User: What surface does this minibinder cover on its target, a MarR family transcriptional regulator from Rhodobacterales?

Target sequence: MLHDAARLLKADFERRARGYGLTLLQWRVLRQLAFSETGLRQTEIARRVESSPMTVSDVLDRLEGFGLVQREVDPDDSRAKRARITAKAEALLHEVKGIVAEAYDQALAGIDPAEREVLERCLQQIVANLETTDEDGKEDER

Starting binder, 63 residues: SEGRRNLREAKSFFEAARILWDREGGPGSEDARHYLMFAFFYTLFALSAMIEEAEEAARRRRQ

Predicted complex (target, then binder):
Amino acid sequence: MLHDAARLLKADFERRARGYGLTLLQWRVLRQLAFSETGLRQTEIARRVESSPMTVSDVLDRLEGFGLVQREVDPDDSRAKRARITAKAEALLHEVKGIVAEAYDQALAGIDPAEREVLERCLQQIVANLETTDEDGKEDER
Amino acid sequence: SEGRRNLREAKSFFEAARILWDREGGPGSEDARHYLMFAFFYTLFALSAMIEEAEEAARRRRQ
Repeated sequence: MLHDAARLLKADFERRARGYGLTLLQWRVLRQLAFSETGLRQTEIARRVESSPMTVSDVLDRLEGFGLVQREVDPDDSRAKRARITAKAEALLHEVKGIVAEAYDQALAGIDPAEREVLERCLQQIVANLETTDEDGKEDER
Repeated sequence: SEGRRNLREAKSFFEAARILWDREGGPGSEDARHYLMFAFFYTLFALSAMIEEAEEAARRRRQ
């Protein structure tokens, strides 16, 4: 049940994302930049999205070509640049928020607001528990 | 792994929602609510991927 619901939701989201022409990594980079008011250096972006600096450089080149990212010289270090989202990217991310809200309302249709709050708290606790296990480094590689 | 990546995305959205909640007056923060919606979806994606990965690993041990 949960696996099927998650697959259906992911497929719907990927279909909608195809209309925008962006990869999942490109979306992740845009979101990290949107969280930052002052922009991020390429190395900080790479750390946050857990990708190599070369991969992030390629992503930033593509996003800049789409008009979604602008790079500026870092005021604290003239050899470094910071990436920031553009107004076009802000508008795009706002549209995505609407799509997510519609998918959320459809998925939770018929669930009372109090039950939705309980569900969200349970999921947040599950994430916290799974992170603790992950930090302990238990992986089955055999 | 896809499961671990989705889990980290879910955590990122929960953290962003909490920051905005504190800055923008709690229940009235539209952006905080939207980040909670993302957190919800990425949590489900993580759980689904982790289950699938565990089932696949179990199948391979029996071959």

Advisor: The site is mostly helical and draws on both ends of the target chain, mixing nonpolar side chains with charged and polar ones. All structures and outcomes here are computed, with no experimental check. The starting design, our current lead, has no reliable placement on this surface, so its contacts are unknown.

User: What does D31N, in the binder's second helix, do?

Advisor: Predicted binding stays about the same, and the current lead is kept. The replacement trades a negative charge for a neutral amide of similar size. N31 forms a hydrogen bond with target K97, but that brings no overall advantage here.

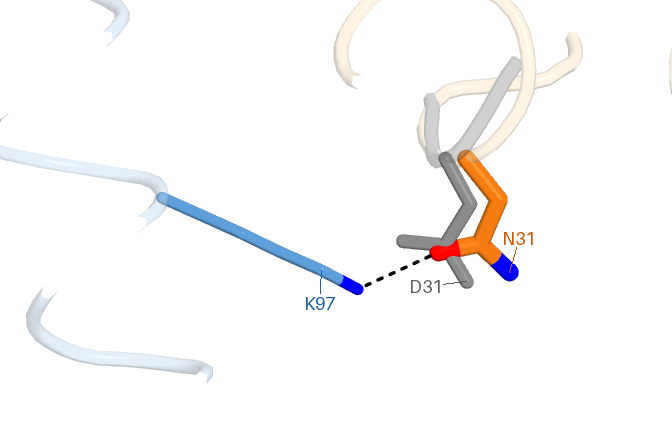
D31N beside target K97, with the old side chain in gray, the new one in orange and the target residue in blue. Only one of the repeated predictions is pictured each time, with dashes for its possible hydrogen bonds; only those that persist from model to model count as bonds in the text.

User: And F41Y with Y42P, in the same helix?

Advisor: This candidate performs about as well in silico and is not adopted. Tyrosine adds a hydroxyl at 41, while proline removes a ring at 42 and tends to disrupt helices. Neither design is placed with confidence, so the tie says little about whether proline is tolerated.

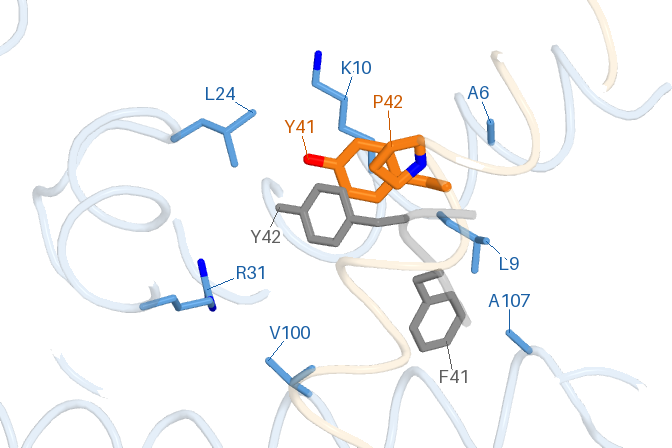
F41Y and Y42P, with target residues including L9, K10, R31 and V100.

User: How does L44I, further along that helix, fare?

Advisor: The modelled interaction is essentially unchanged, so L44 stays. Isoleucine has leucine's volume but branches closer to the backbone. It rests against target A6 and L9, a nonpolar patch that plausibly suits either side chain.

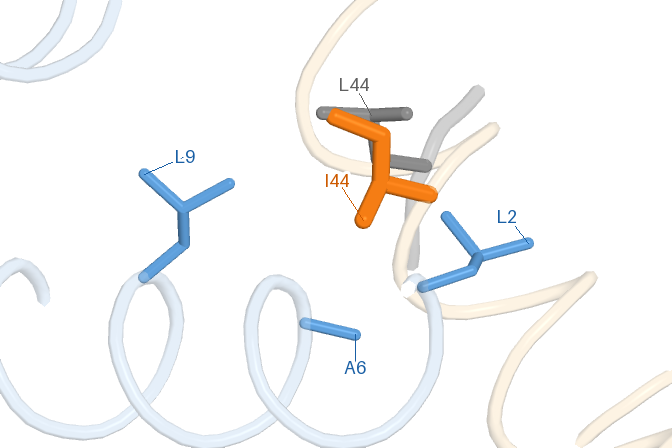
L44I with target L2, A6 and L9.

User: What about L44W?

Advisor: It is a poorer predicted binder and is dropped. Since isoleucine is tolerated, the much larger indole may be too bulky for this position. That is only an inference, because the candidate has no dependable pose.

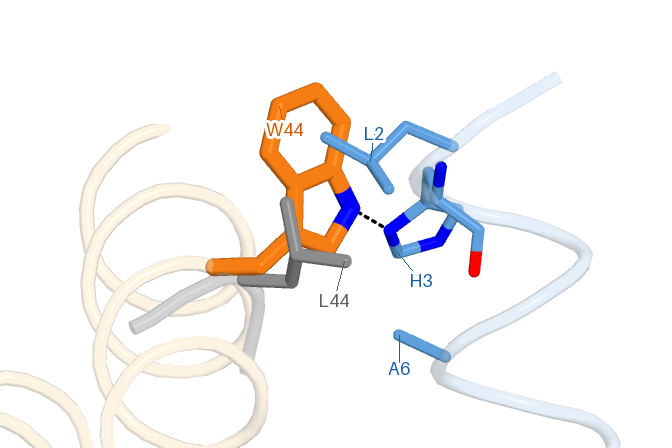
L44W with target L2, H3 and A6, the old binder laid onto the new pose.

User: What happens with R8K, in the first helix?

Advisor: Expected binding is about level with the current lead, which keeps R8. Both side chains are long and positively charged, and neither design is placed well enough to assign them a partner.

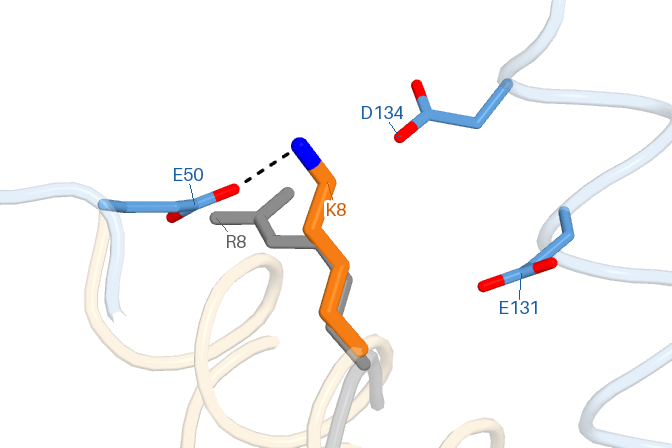
R8K with target E50, E131 and D134.

User: And S12E, one turn along?

Advisor: It makes no appreciable difference in silico and is set aside. A small hydroxyl side chain becomes a longer, acidic one, but the binder's position remains too uncertain to tell whether the charge reaches the target.

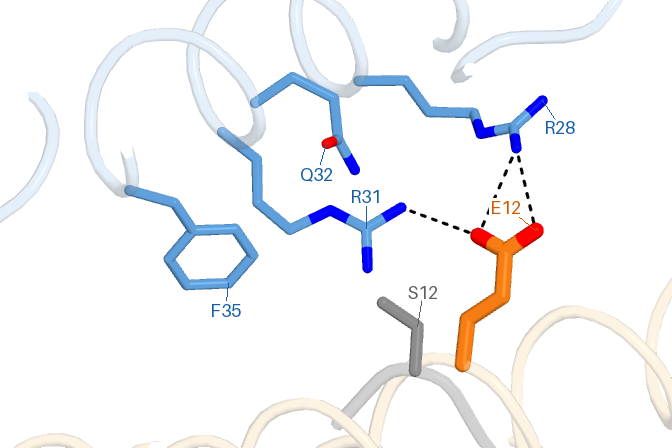
S12E with target R28, R31, Q32 and F35.

User: How about A10V, also in the first helix?

Advisor: This candidate is predicted to bind more weakly, so A10 stays. No reliable contacts explain it. Valine is bulkier and less favorable in a helix than alanine, so the cost could lie in the binder's own fold.

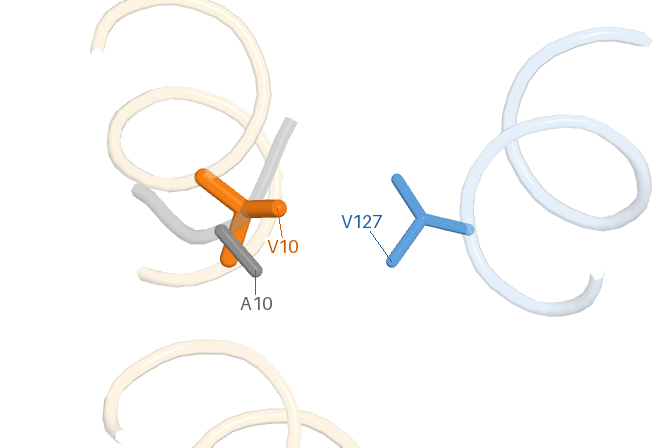
A10V with target V127.

User: What do L7W and F13Y do together in that helix?

Advisor: The pair underperforms in silico and is not kept. Both replacements enlarge a side chain, one to an indole and the other by a hydroxyl. Crowding is conceivable, but the pose is unresolved and neither change can be singled out.

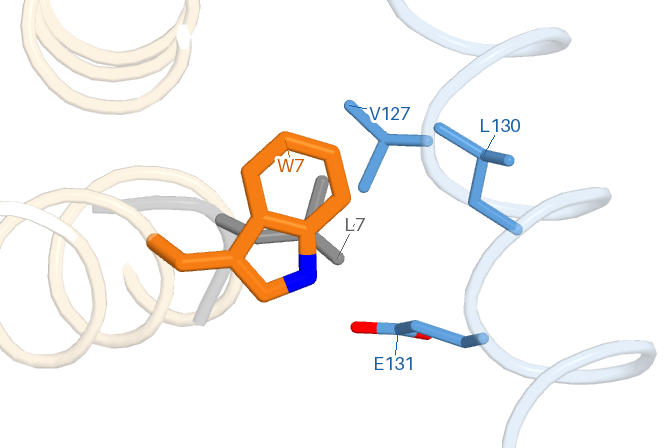
L7W with target V127, L130 and E131.

User: And A16Q in the first helix with F40V in the second?

Advisor: This is a better predicted binder, and it becomes the current lead with both replacements. The binder now has a defined placement. V40 nestles against target Y104 and L123, while Q16 only grazes target Q32 and F35. A compact valine may fit this hydrophobic spot where phenylalanine is too large, and glutamine reaches further than alanine, but their contributions cannot be separated.

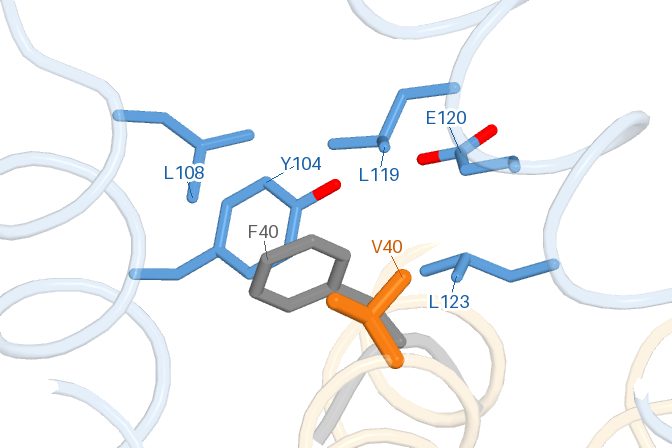
F40V with target residues including Y104, L108 and L123.

User: What does F45E, in the second helix, do to that design?

Advisor: The modelled interaction gets much weaker, so F45 is retained. Its ring lies against target L9 and K10, and with glutamate the binder loses its defined placement. An acid might look like a partner for lysine, but this spot probably needs a nonpolar surface to cover the leucine and the lysine's hydrocarbon stem.

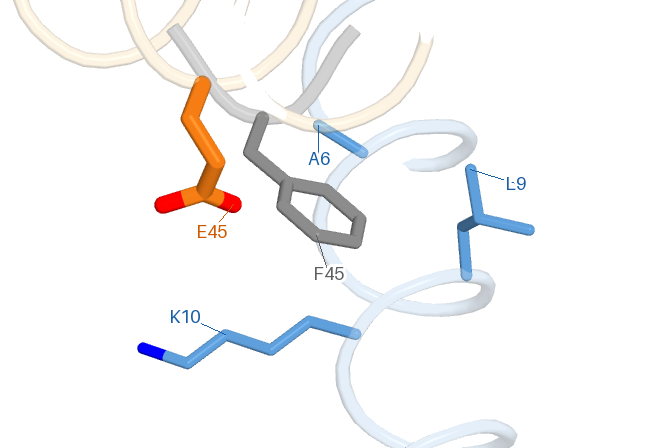
F45E with target A6, L9 and K10.

User: And F14S, in the first helix?

Advisor: It is expected to be a far weaker binder and is rejected. F14 presses against target L123 and Q124, whereas the serine candidate cannot be placed reliably. A small polar side chain presumably leaves bare the surface that the ring covers, suggesting that this position is an anchor.

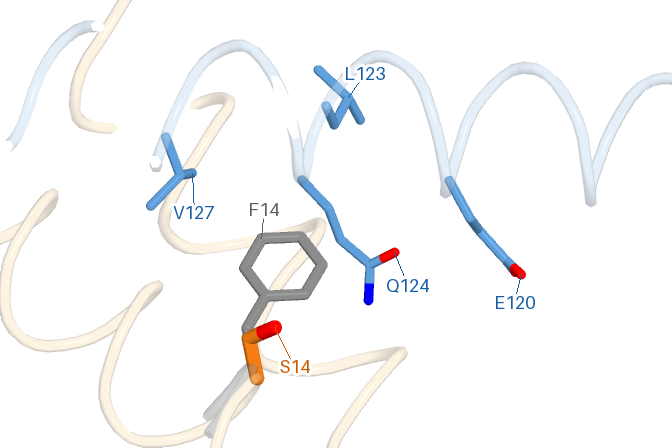
F14S with target E120, L123, Q124 and V127.

User: How do H34T and L47S, both in the second helix, fare?

Advisor: Together they give a much poorer predicted binder, and the current lead stands. H34 leans on target K97, and L47 lightly brushes target L2, I126 and L130. With the two smaller, hydroxyl-bearing residues, no trustworthy pose remains. Lost reach at 34, lost hydrophobic surface at 47, or both could be responsible.

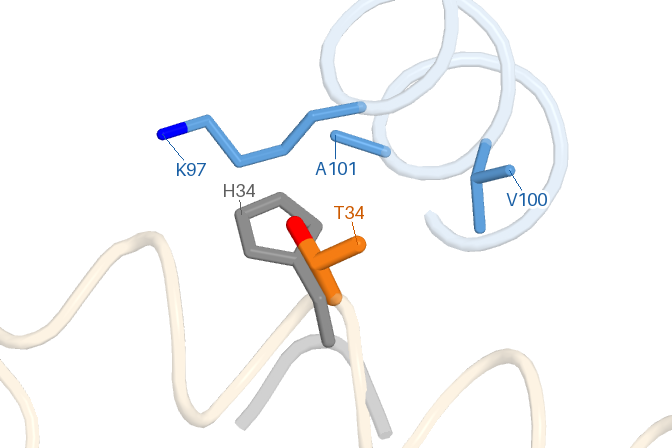
H34T with target K97, V100 and A101.

User: What about F38L, between those positions?

Advisor: It is predicted to bind more tightly and becomes the current lead. L38 touches target F13 and V100, just as the phenylalanine does. Elsewhere, binder R4 gains contact with target D134, binder H34 with target V100 and binder E52 with target H3, while binder F41 loses contact with target V100. Leucine keeps the hydrophobic character with less bulk, which may let the helices settle more comfortably.

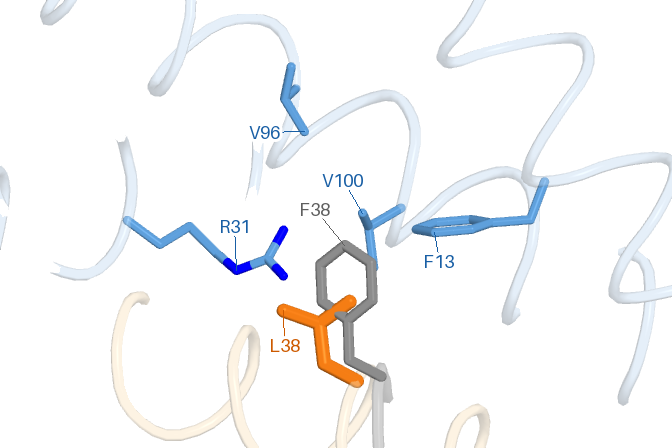
F38L with target F13, R31, V96 and V100.

User: And F14W in the first helix with S48V in the second?

Advisor: Predicted binding is about the same, so neither is carried forward. W14 keeps the phenylalanine's contacts with target L123 and Q124 and extends to E120 and V127. At 48, serine's hydrogen bond to target H3 gives way to valine resting against target L2, H3 and A6. Binder L47 also settles against target I126. The broader contact brings no net benefit, perhaps because the lost hydrogen bond offsets it.

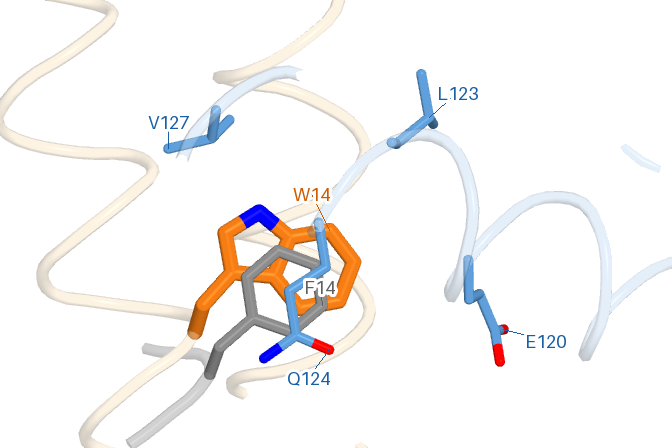
F14W with target E120, L123, Q124 and V127.

User: What does K11H, in the first helix, do?

Advisor: The modelled interaction holds steady, and K11 remains. Lysine lies along target E131 and forms a salt bridge with it. Histidine gives up the bridge but touches both target V127 and E131, so the charge pair appears dispensable.

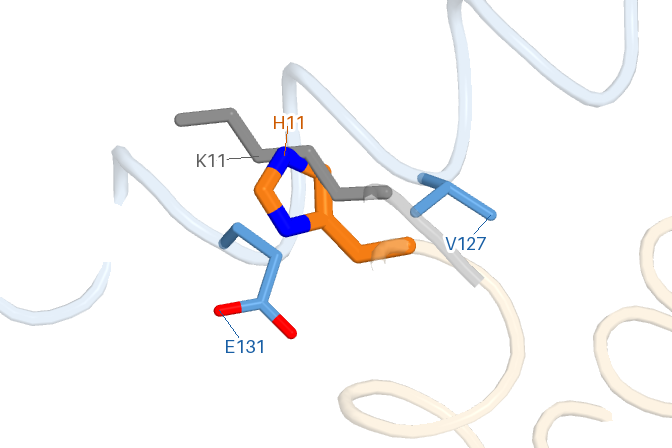
K11H with target V127 and E131.

User: How about L7V with F14T, on either side of it?

Advisor: This candidate is predicted to bind far more weakly and is discarded. L7 spans target V127, L130 and E131, whereas V7 only just reaches L130. T14 keeps contact with target Q124 but loses the ring's contact with L123. Both new residues are shorter and beta-branched, so they probably cover this target helix poorly and may also destabilize the binder's. That agrees with F14S, though the loss cannot be apportioned between the two.

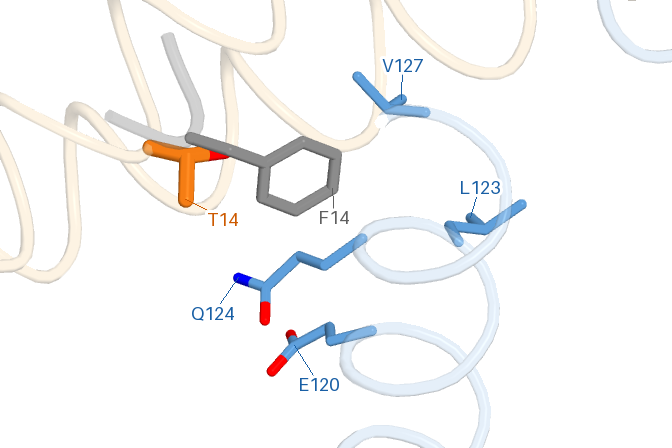
F14T with target E120, L123, Q124 and V127.

User: And F13L, in the binder's first helix?

Advisor: It outperforms the current lead in silico and takes its place. Binder F13 rests against target R31, which L13 scarcely reaches. Elsewhere, binder Q16 gains a hydrogen bond to target Q32, binder I19 meets target F35, and binder Y35 hydrogen bonds to the backbone of target R31. The salt bridge between binder K11 and target E131 is lost. Removing the ring may let neighboring residues approach the target, outweighing the reduced contact at 13 itself.

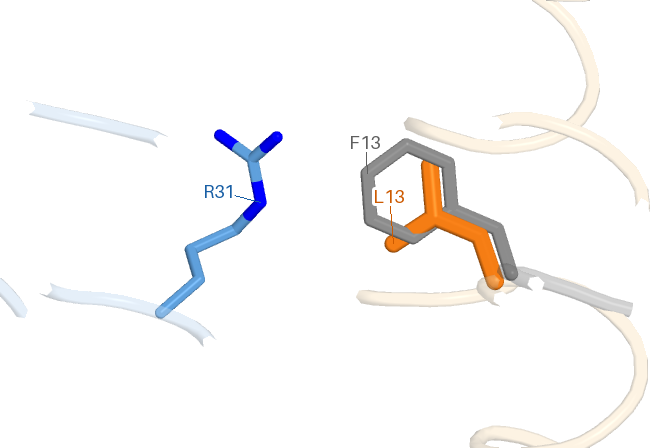
Binder F13L with target R31.

User: What happens when D31N is combined with M37Q in the second helix?

Advisor: The candidate is expected to be a stronger binder, and both replacements join the current lead. The salt bridge from D31 to target K97 becomes a hydrogen bond from N31. M37 touches target V100, A101 and Y104, while Q37 keeps only A101 and Y104. Binder R23 also gains a hydrogen bond to the backbone of target F35 and a contact with target E37, in a loop.

The local contacts do not explain the gain, which may reflect a small shift of the whole binder. D31N alone makes no difference in the starting design, but that is a different background, so M37Q cannot take sole credit.

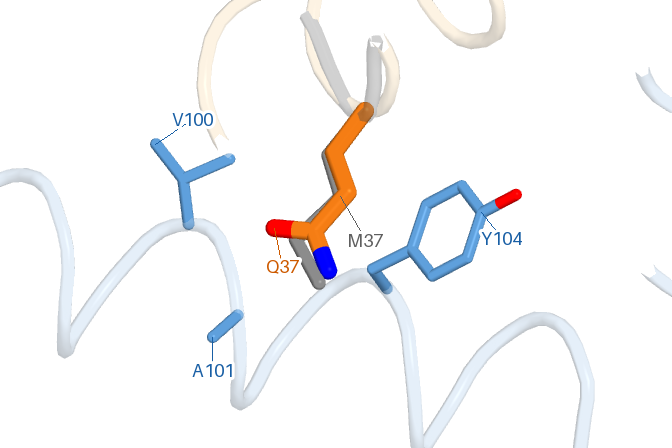
M37Q with target V100, A101 and Y104.

User: Which design is best overall?

Advisor: The one carrying F13L, A16Q, D31N, M37Q, F38L and F40V. It is a far better predicted binder than the start, with a confidently modelled interface.

Final sequence: SEGRRNLREAKSLFEQARILWDREGGPGSENARHYLQLAVFYTLFALSAMIEEAEEAARRRRQ

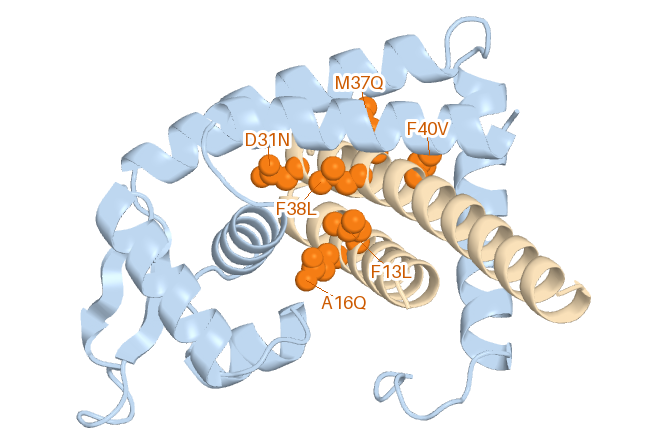
The whole final complex, with the target in pale blue, the binder in pale orange and the side chains that differ from the start as orange spheres.

User: So what does this target want from a binder?

Advisor: The predictions favor two helices presenting nonpolar side chains of well-matched size. Binder F14, against target L123 and Q124, and binder F45, against target L9 and K10, have the clearest support as anchors. Position 14 appears to need a large ring, with tryptophan tolerated alongside S48V. Keeping binder L7, H34 and L47 is also favored, though that evidence comes from paired replacements.

Other positions seem to prefer less bulk: leucine at 38 against target F13 and V100, and leucine at 13 near target R31. Valine at 40, against target Y104 and L123, is favored together with Q16.

Polar residues complete the modelled interface. Binder Q16 and N31 hydrogen bond to target Q32 and K97, binder Q37 lies against target A101 and Y104, and binder R23, Y35 and S48 bond to the target's backbone. Salt bridges include binder E9 with target R28 and R31, binder E30 with target K97, and binder R33 with target E120, although no candidate tests these pairs.

The predictions argue against small polar residues at binder position 14, glutamate at 45, tryptophan at 44 and valine at 10. They favor preserving the aromatic anchors while trimming side chains that may hold the helices away from the target.